# Nanobody design against tail completion protein gp17

Target, tail completion protein gp17 from Pigmentiphaga litoralis: MTIEKDILTTLTAGLGAFVGDRVFVDGAPAGTQTPYVVFTQVGGATFGFLESKAPDKKNGRFQVNAWADTRLAVAPIGRLIEDVLVESPALRATVLTGVSSANNDGVDLHGTQQDFSIWFAS

Starting nanobody (the binder), numbered sequentially along its chain: QVQLVESGGGLVQAGGSLRLSCAASRSFSSFLSVGWYRQAPGKQRELVADIYRYDLIHYADSVKGRFTIARDNAKNTAYLQMNSLKPEDTAVYYCNAFSPRRDATDLWGQGTQVTVSS

Structure prediction before any mutation:
């Protein structure tokens, strides 16, 4: 089971009432119905600076976005994402940034953005 | 151990109203969501409504506009106000609570019967 599958499973279990199965890695297909969630690995472990990495664990920085038609619709979804990820024992996620606004200038959508540190087996 | 206790079921004529309550033995803030499912004889259990943190609420299409879910965190109680009841709403109604902590296992009450007569 890859870390992406674990994140997908976790987000779908917690948010499925609102986003259904519309949780995507790296990008959503054009025309995807809102609301939906996208996550992307945007960086990796900082522990490699000073010591050998743990043999069977990796750290990834994951950026998670939610998209909806209005700010009022997307804001609570963004906050729920944090709770779902941080409270899941499977992911050992910690928050790296606060929830911030995101815009998609090519589409009339409102988004949230937040980065997480997640540990996983390599 | 967390316990969920439903109350407020009963017999009501079509067009009538009932209010179900679900009391929890500990704070609802420890759960991601609290909600109601129902199961009619010979059918699968189906979601009726649930309420999440941050005022996110979801209703099944069959009850939308007739049922309203709410919670009172001070009393650790969730409510389902059921208006314009139909015979099709006859079922055992179960309170459910979900937390992603500890295996992400749903917690269920024992159920309360709602019967809507013609």
């Amino acid at each position: 089971m890859t870390i992406e599958k674990d994140i997908l499973t976790t987000l779908t279990a917690g948010l499925g009432a609102f986003v259904g199965d519309r949780v995507f890695v790296d990008g959503a297909p054009a025309g995807t119905q809102t609301p939906y969630v996208v996550f992307t690995q945007v960086g990796g472990a900082t522990f490699g600076f000073l010591e050998s990495k743990a043999p069977d664990k990796k750290n990834g920085r994951f950026q998670v976005n939610a998209w909806a038609d209005t700010r009022l619709a997307v804001a609570p979804i963004g906050r729920l994402i944090e709770d779902v990820l941080v409270e899941s024992p499977a992911l050992r996620a910690t928050v790296l940034t606060g929830v911030s606004s995101a815009n998609n200038d090519g589409v009339d959508l409102h988004g949230t953005q937040q980065d997480f540190s997640i540990w996983f087996a390599s | 151990q967390v316990q969920l206790v439903e109350s407020g079921g009963g017999l009501v004529q079509a067009g009538g109203s009932l209010r179900l309550s679900c009391a929890a033995s500990r704070s609802f803030s420890s759960f991601l969501s609290v909600g109601w499912y129902r199961q009619a004889p010979g059918k699968q259990r189906e979601l009726v409504a649930d309420i999440y943190r941050y005022d996110l609420i979801h209703y099944a299409d069959s009850v939308k506009g007739r049922f309203t879910i709410a919670r009172d965190n001070a009393k650790n109680t969730a409510y389902l106000q059921m208006n314009s009841l139909k015979p099709e709403d006859t079922a055992v109604y179960y309170c459910n609570a979900f937390s992603p902590r500890r295996d992400a296992t749903d917690l269920w009450g024992q159920g309360t019967q709602v019967t809507v007569s013609s």

All structures here were modelled, and every effect on binding was computed rather than measured.

## 1. R53->G/L56->E/R101->E

In the binder's CDR2, R53 formed salt bridges with target D83 and E87, and L56 lay against target F18, P76, I77 and L80. R101 in CDR3 touched target E87. Predicted affinity fell sharply, and the starting design remained the parent.

No reliable pose emerged. Removing both arginines and adding glutamates probably suited the acidic patch poorly, and E56 would have put a charge among hydrophobic side chains.

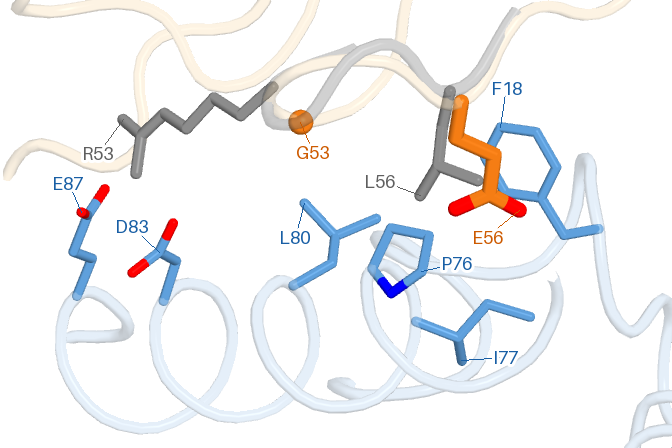
L56->E and R53->G overlaid on the parent's pose, with old side chains gray, new ones orange, and target F18, L80, D83 and E87 blue. These views use one predicted model apiece and draw its polar contacts as dashes; the discussion ignores those that don't recur across predictions.

## 2. Y54->G/L56->F

Binder Y54 in CDR2 rested on target P76, R79, L80 and D83 and hydrogen-bonded to D83, beside the hydrophobic patch covered by binder L56. The pair was computed to be strongly unfavorable and was dropped.

The model could not place this variant with confidence. Glycine removed a broad packing surface, and phenylalanine may have been too bulky at 56; either could have been responsible.

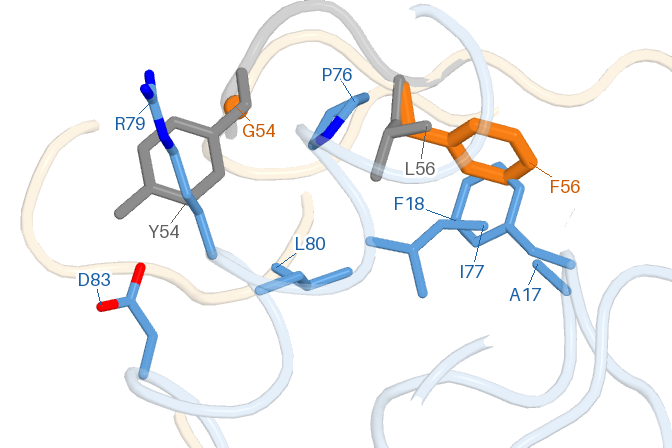
L56->F and Y54->G overlaid on the parent's pose near target F18, P76, R79, L80 and D83.

## 3. L32->F/H58->Y

L32 in the binder's CDR1 contacted target G14, L80 and V84, while H58 in CDR2 touched target A17. Predicted affinity rose, and this variant became the parent.

F32 kept the leucine's contacts and added target D83, and Y58 reached target F18 as well as A17. Binder F98 and P100 picked up target A13 and V84, respectively. Some CDR2 packing was lost: Y52 on target A17, Y54 on P76 and L56 on L80. The larger rings probably covered the helical surface better, with G14's lack of a side chain leaving room for F32, though their separate contributions were not tested.

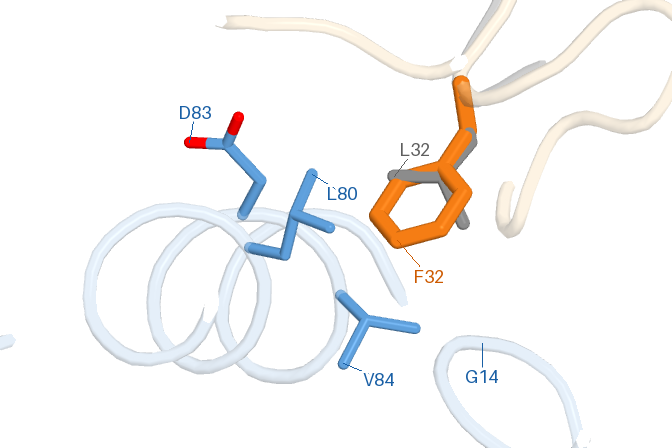
L32->F beside target G14, L80, D83 and V84.

## 4. R53->E/Y58->Q/F98->S

Binder R53 paired with target D83 and E87, Y58 lay on target A17 and F18, and F98 in CDR3 touched target A13. The variant was expected to be a much weaker binder, so variant 3 stayed the parent.

Its pose was uncertain. Reversing the charge at 53 probably turned attraction into repulsion, while the other mutations exchanged aromatic packing for smaller polar groups.

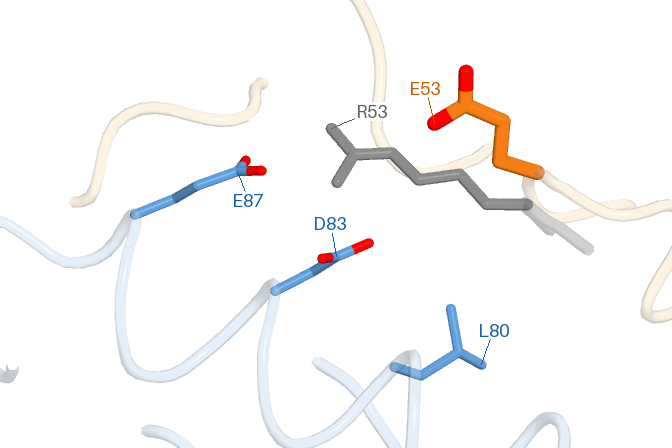
R53->E overlaid on the parent's pose near target L80, D83 and E87.

## 5. L56->M/R101->Y

In the parent, L56 contacted target F18 and P76, and R101 only grazed target E87 and P89. By the model, the variant was far less likely to bind, and it was set aside.

No dependable complex was obtained, and the parent's contacts did not readily explain so large a loss. Methionine may have fitted less snugly than branched leucine, or R101's charge may have mattered even with little direct contact.

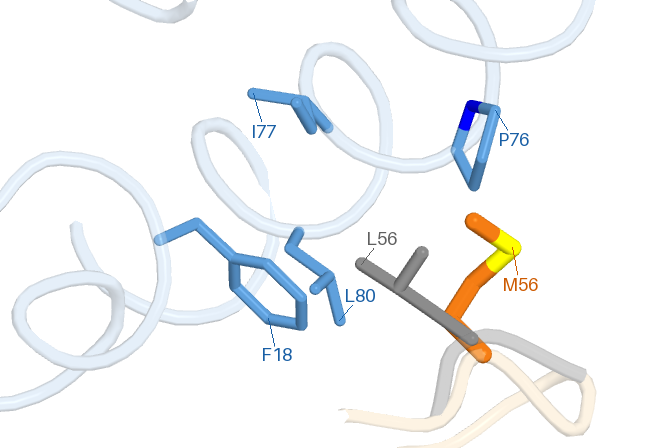
L56->M overlaid on the parent's pose near target F18, P76, I77 and L80.

## 6. R53->K/I57->F/R101->Y

Binder R53 bridged target D83 and E87. I57 in CDR2 brushed target F18, and R101 lay at the fringe of target E87 and P89. Predicted affinity dropped steeply, leaving the parent unchanged.

The binding mode was unresolved. Lysine kept the charge but lacked arginine's broad guanidinium group, which can engage neighboring carboxylates together. However, R101->Y was shared with variant 5 and could have contributed to both losses.

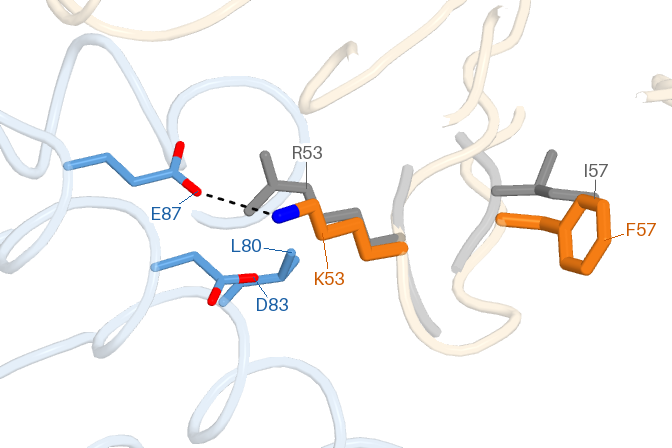
R53->K and I57->F, with target L80, D83 and E87.

## 7. Y54->W/F98->E

Binder Y54 packed against target R79, L80 and D83 and hydrogen-bonded to D83, while F98 met target A13. This combination was computed to be highly unfavorable and was not kept.

The model found no convincing pose. Tryptophan may have been too wide for the tyrosine's site, and glutamate would have offered a charge to a nonpolar alanine.

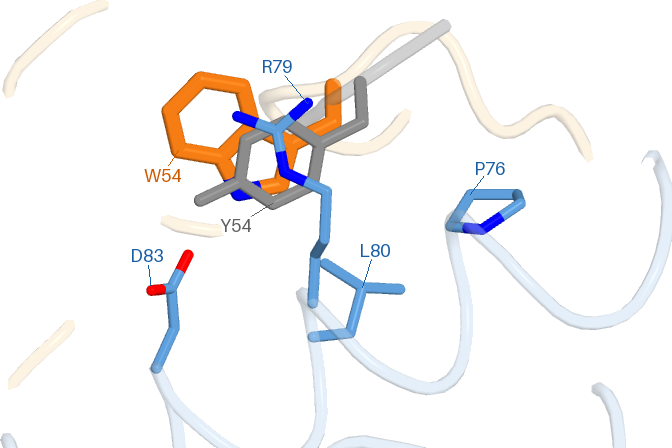
Y54->W overlaid on the parent's pose near target P76, R79, L80 and D83.

## 8. P100->V/R102->L/A104->L

In the binder's CDR3, P100 touched target V84 and E87, R102 touched target P89, and A104 made no consistent contact. The variant was expected to be a stronger binder and replaced variant 3 as the parent.

V100 kept the proline's contacts and added target S88, and L104 reached target A13. L102 had no lasting contact, but binder D103 now lay on target P89, and L56 regained target L80. Binder R101 formed a salt bridge with target E87. Extra hydrophobic packing from CDR3 was a plausible cause of the gain, perhaps helped by a loop freed from proline's constraint. No single mutation could be credited.

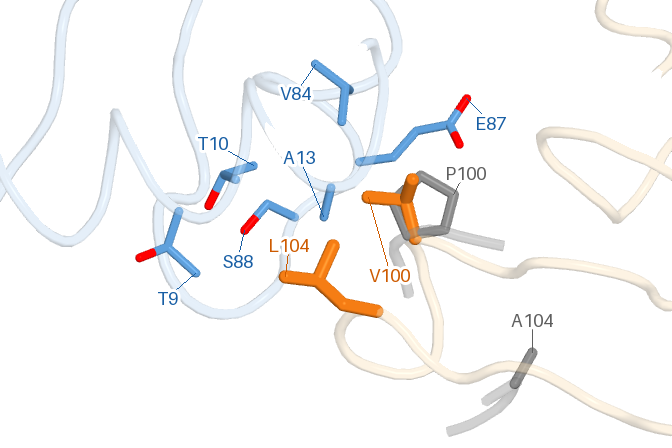
P100->V and A104->L near target A13, V84, E87 and S88.

## 9. R53->F/F98->L/L104->F

Binder R53 held its salt bridges to target D83 and E87, while F98 and L104 both contacted target A13. Predicted affinity fell a long way, and variant 8 remained the parent.

No trustworthy pose was found. Phenylalanine at 53 could not pair with the carboxylates, and swapping the ring and the leucine in CDR3 may also have disturbed the fit around A13.

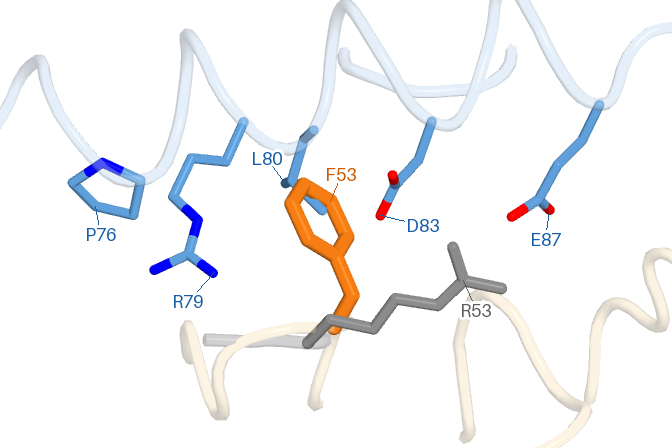
R53->F overlaid on the parent's pose near target R79, L80, D83 and E87.

## 10. F32->Y/Y54->P

Binder F32 covered target G14, L80, D83 and V84, and Y54 lay along target R79, L80 and D83. The model rated the variant much less likely to bind, and it was discarded.

Its placement was unreliable. Proline removed the ring and hydrogen bond at 54 and may have distorted the CDR2 turn. The added hydroxyl at 32 might also have been awkward to bury.

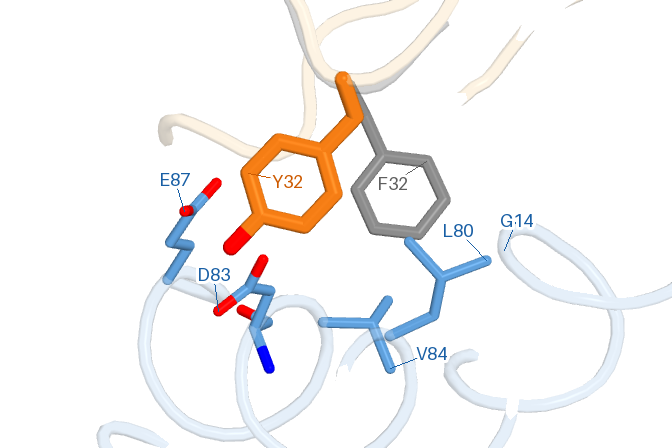
F32->Y overlaid on the parent's pose near target G14, L80, D83 and V84.

## 11. Y52->G/L56->S/D103->Y

Y52 and L56 in the binder's CDR2 both contacted target F18 and L80, with L56 also touching P76. Binder D103 rested on target P89. Together the mutations were computed to be very unfavorable, and the parent was retained.

The complex could not be modelled confidently. Glycine and serine probably stripped too much cover from the hydrophobic patch, leaving the effect of Y103 unknown.

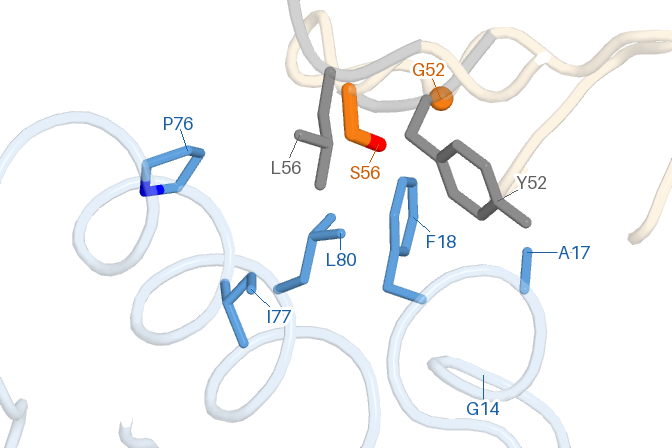
L56->S and Y52->G overlaid on the parent's pose near target F18, P76, I77 and L80.

## 12. F32->M/Y54->V

The binder's F32 ring sat over target G14, L80, D83 and V84, and its Y54 ring over R79, L80 and D83. A far weaker binder was expected from this pair, which was not carried forward.

No clear pose resulted. Both replacements were hydrophobic, so the loss suggested that shape mattered too. Because the starting design had docked with a nonaromatic leucine at 32, short valine at 54 was the likelier problem.

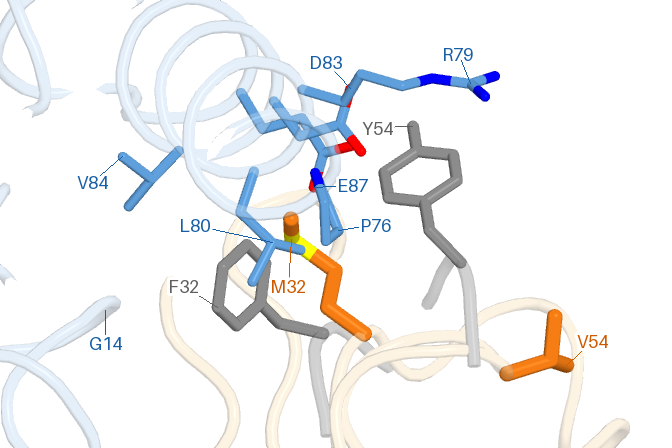
F32->M and Y54->V overlaid on the parent's pose near target G14, R79, L80, D83 and V84.

## 13. Y54->F/L56->I

Binder Y54 contacted target R79 and L80 and hydrogen-bonded to D83, while L56 contacted target F18, P76 and L80. Predicted affinity was essentially unchanged, and variant 8 stayed the parent.

F54 still lay on target R79 and D83 but lost L80 and the hydrogen bond. I56 kept the leucine's contacts and added target R79, while binder D103 lost target P89. A six-membered ring at 54 thus appeared more important than its hydroxyl, although I56 may have offset a small cost.

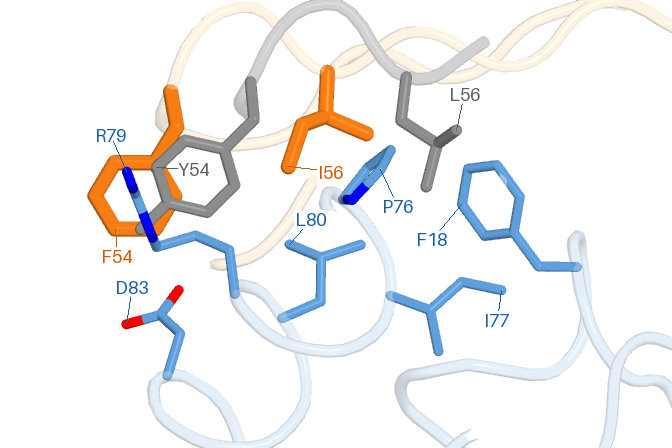
L56->I and Y54->F near target F18, P76, R79, L80 and D83.

## 14. F32->W/Y52->V

Binder F32 packed against target G14, L80, D83 and V84, and Y52 against target F18 and L80. The variant was about as likely to bind as the parent, by the model, and was not adopted.

Both replacements preserved those contacts, and W32 added a hydrogen bond to the backbone of target G14. Binder L47 gained target A17, L104 gained T9, and R53 traded packing on D83 for L80. Position 32 seemed to have room for a larger ring, and 52 seemed not to require one. A gain at one site could have masked a loss at the other.

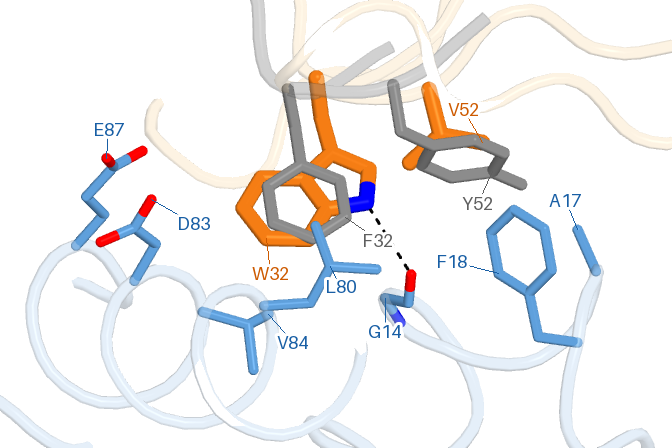
F32->W and Y52->V near target G14, F18, L80, D83 and V84.

## 15. R53->M/V100->Q/D103->Q

Binder R53 was paired with target D83 and E87, V100 touched target V84, E87 and S88, and D103 touched target P89. Predicted affinity fell heavily, so the parent stood.

The model settled on no firm pose. Methionine offered a long side chain without the charge, again suggesting that the salt bridges mattered. Polar Q100 may also have suited target V84 poorly.

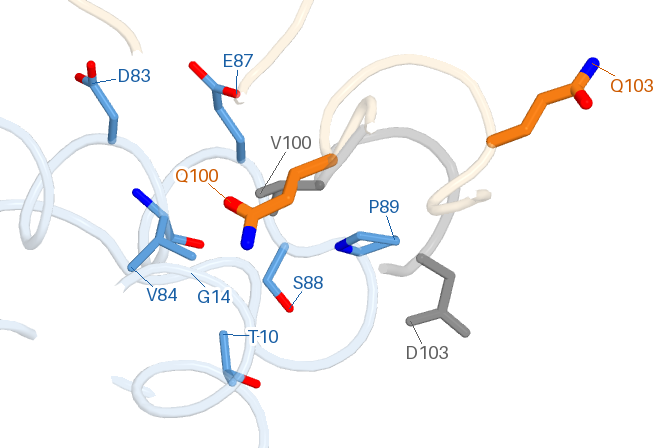
V100->Q and D103->Q overlaid on the parent's pose near target V84, E87, S88 and P89.

## 16. Y54->L/Y58->L/L104->F

Binder Y54 lay on target R79, L80 and D83, Y58 on target A17 and F18, and L104 on target A13. The set was computed to be strongly unfavorable and was dropped.

Its pose was in doubt. The leucines probably could not reproduce the flat packing surfaces of the tyrosines. L104->F, also present in variant 9, may have crowded A13.

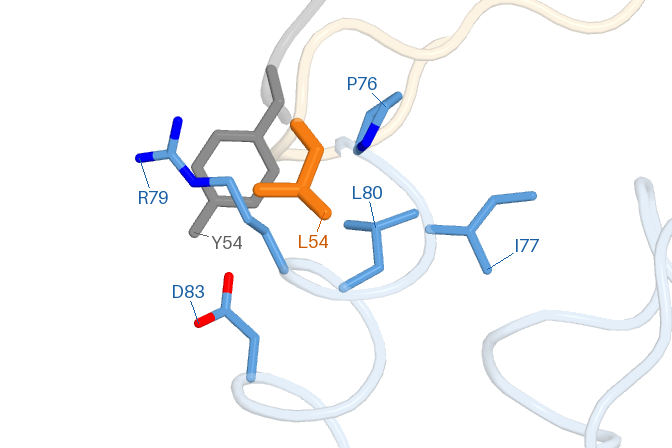
Y54->L overlaid on the parent's pose near target P76, R79, L80 and D83.

## Final design and what the target favors

Variant 8 was the best design overall, carrying L32->F/H58->Y/P100->V/R102->L/A104->L. It had a confidently modelled interface and was expected to be a much stronger binder than the starting nanobody.

Final sequence: QVQLVESGGGLVQAGGSLRLSCAASRSFSSFFSVGWYRQAPGKQRELVADIYRYDLIYYADSVKGRFTIARDNAKNTAYLQMNSLKPEDTAVYYCNAFSVRLDLTDLWGQGTQVTVSS

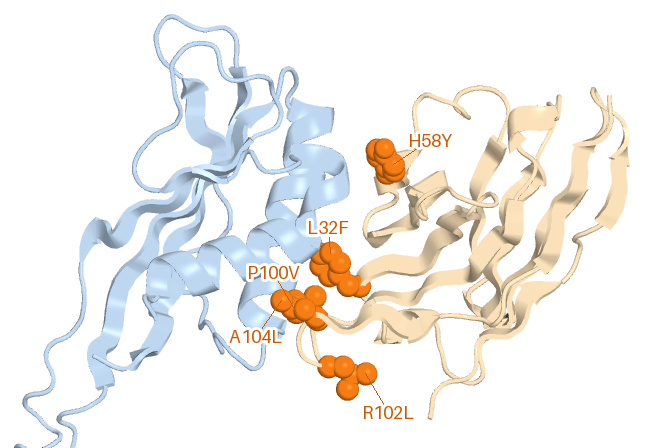
The final complex, with the target pale blue, the binder pale orange, and side chains that differ from the start as orange spheres.

The predictions favored hydrophobic cover over the target's helical face around A13, G14, A17, F18, P76, L80 and V84, with positive charge beside D83 and E87. Since mutations were always combined, the preferences at individual positions remained inferences.

On the binder, the favored core had F or W at 32, Y or V at 52, Y or F at 54, L or I at 56, and Y at 58. R53 supplied the salt bridges to target D83 and E87, supported by R101 at E87. In CDR3, F98 and L104 covered target A13, while compact V100 fitted against target V84, E87 and S88.

The predictions argued against replacing either arginine, since every variant that did so fared much worse, even one with lysine at 53. They also disfavored nonaromatic residues or tryptophan at 54, polar or differently shaped side chains at 56, and stripping hydrophobic bulk from 52, 58 or 98.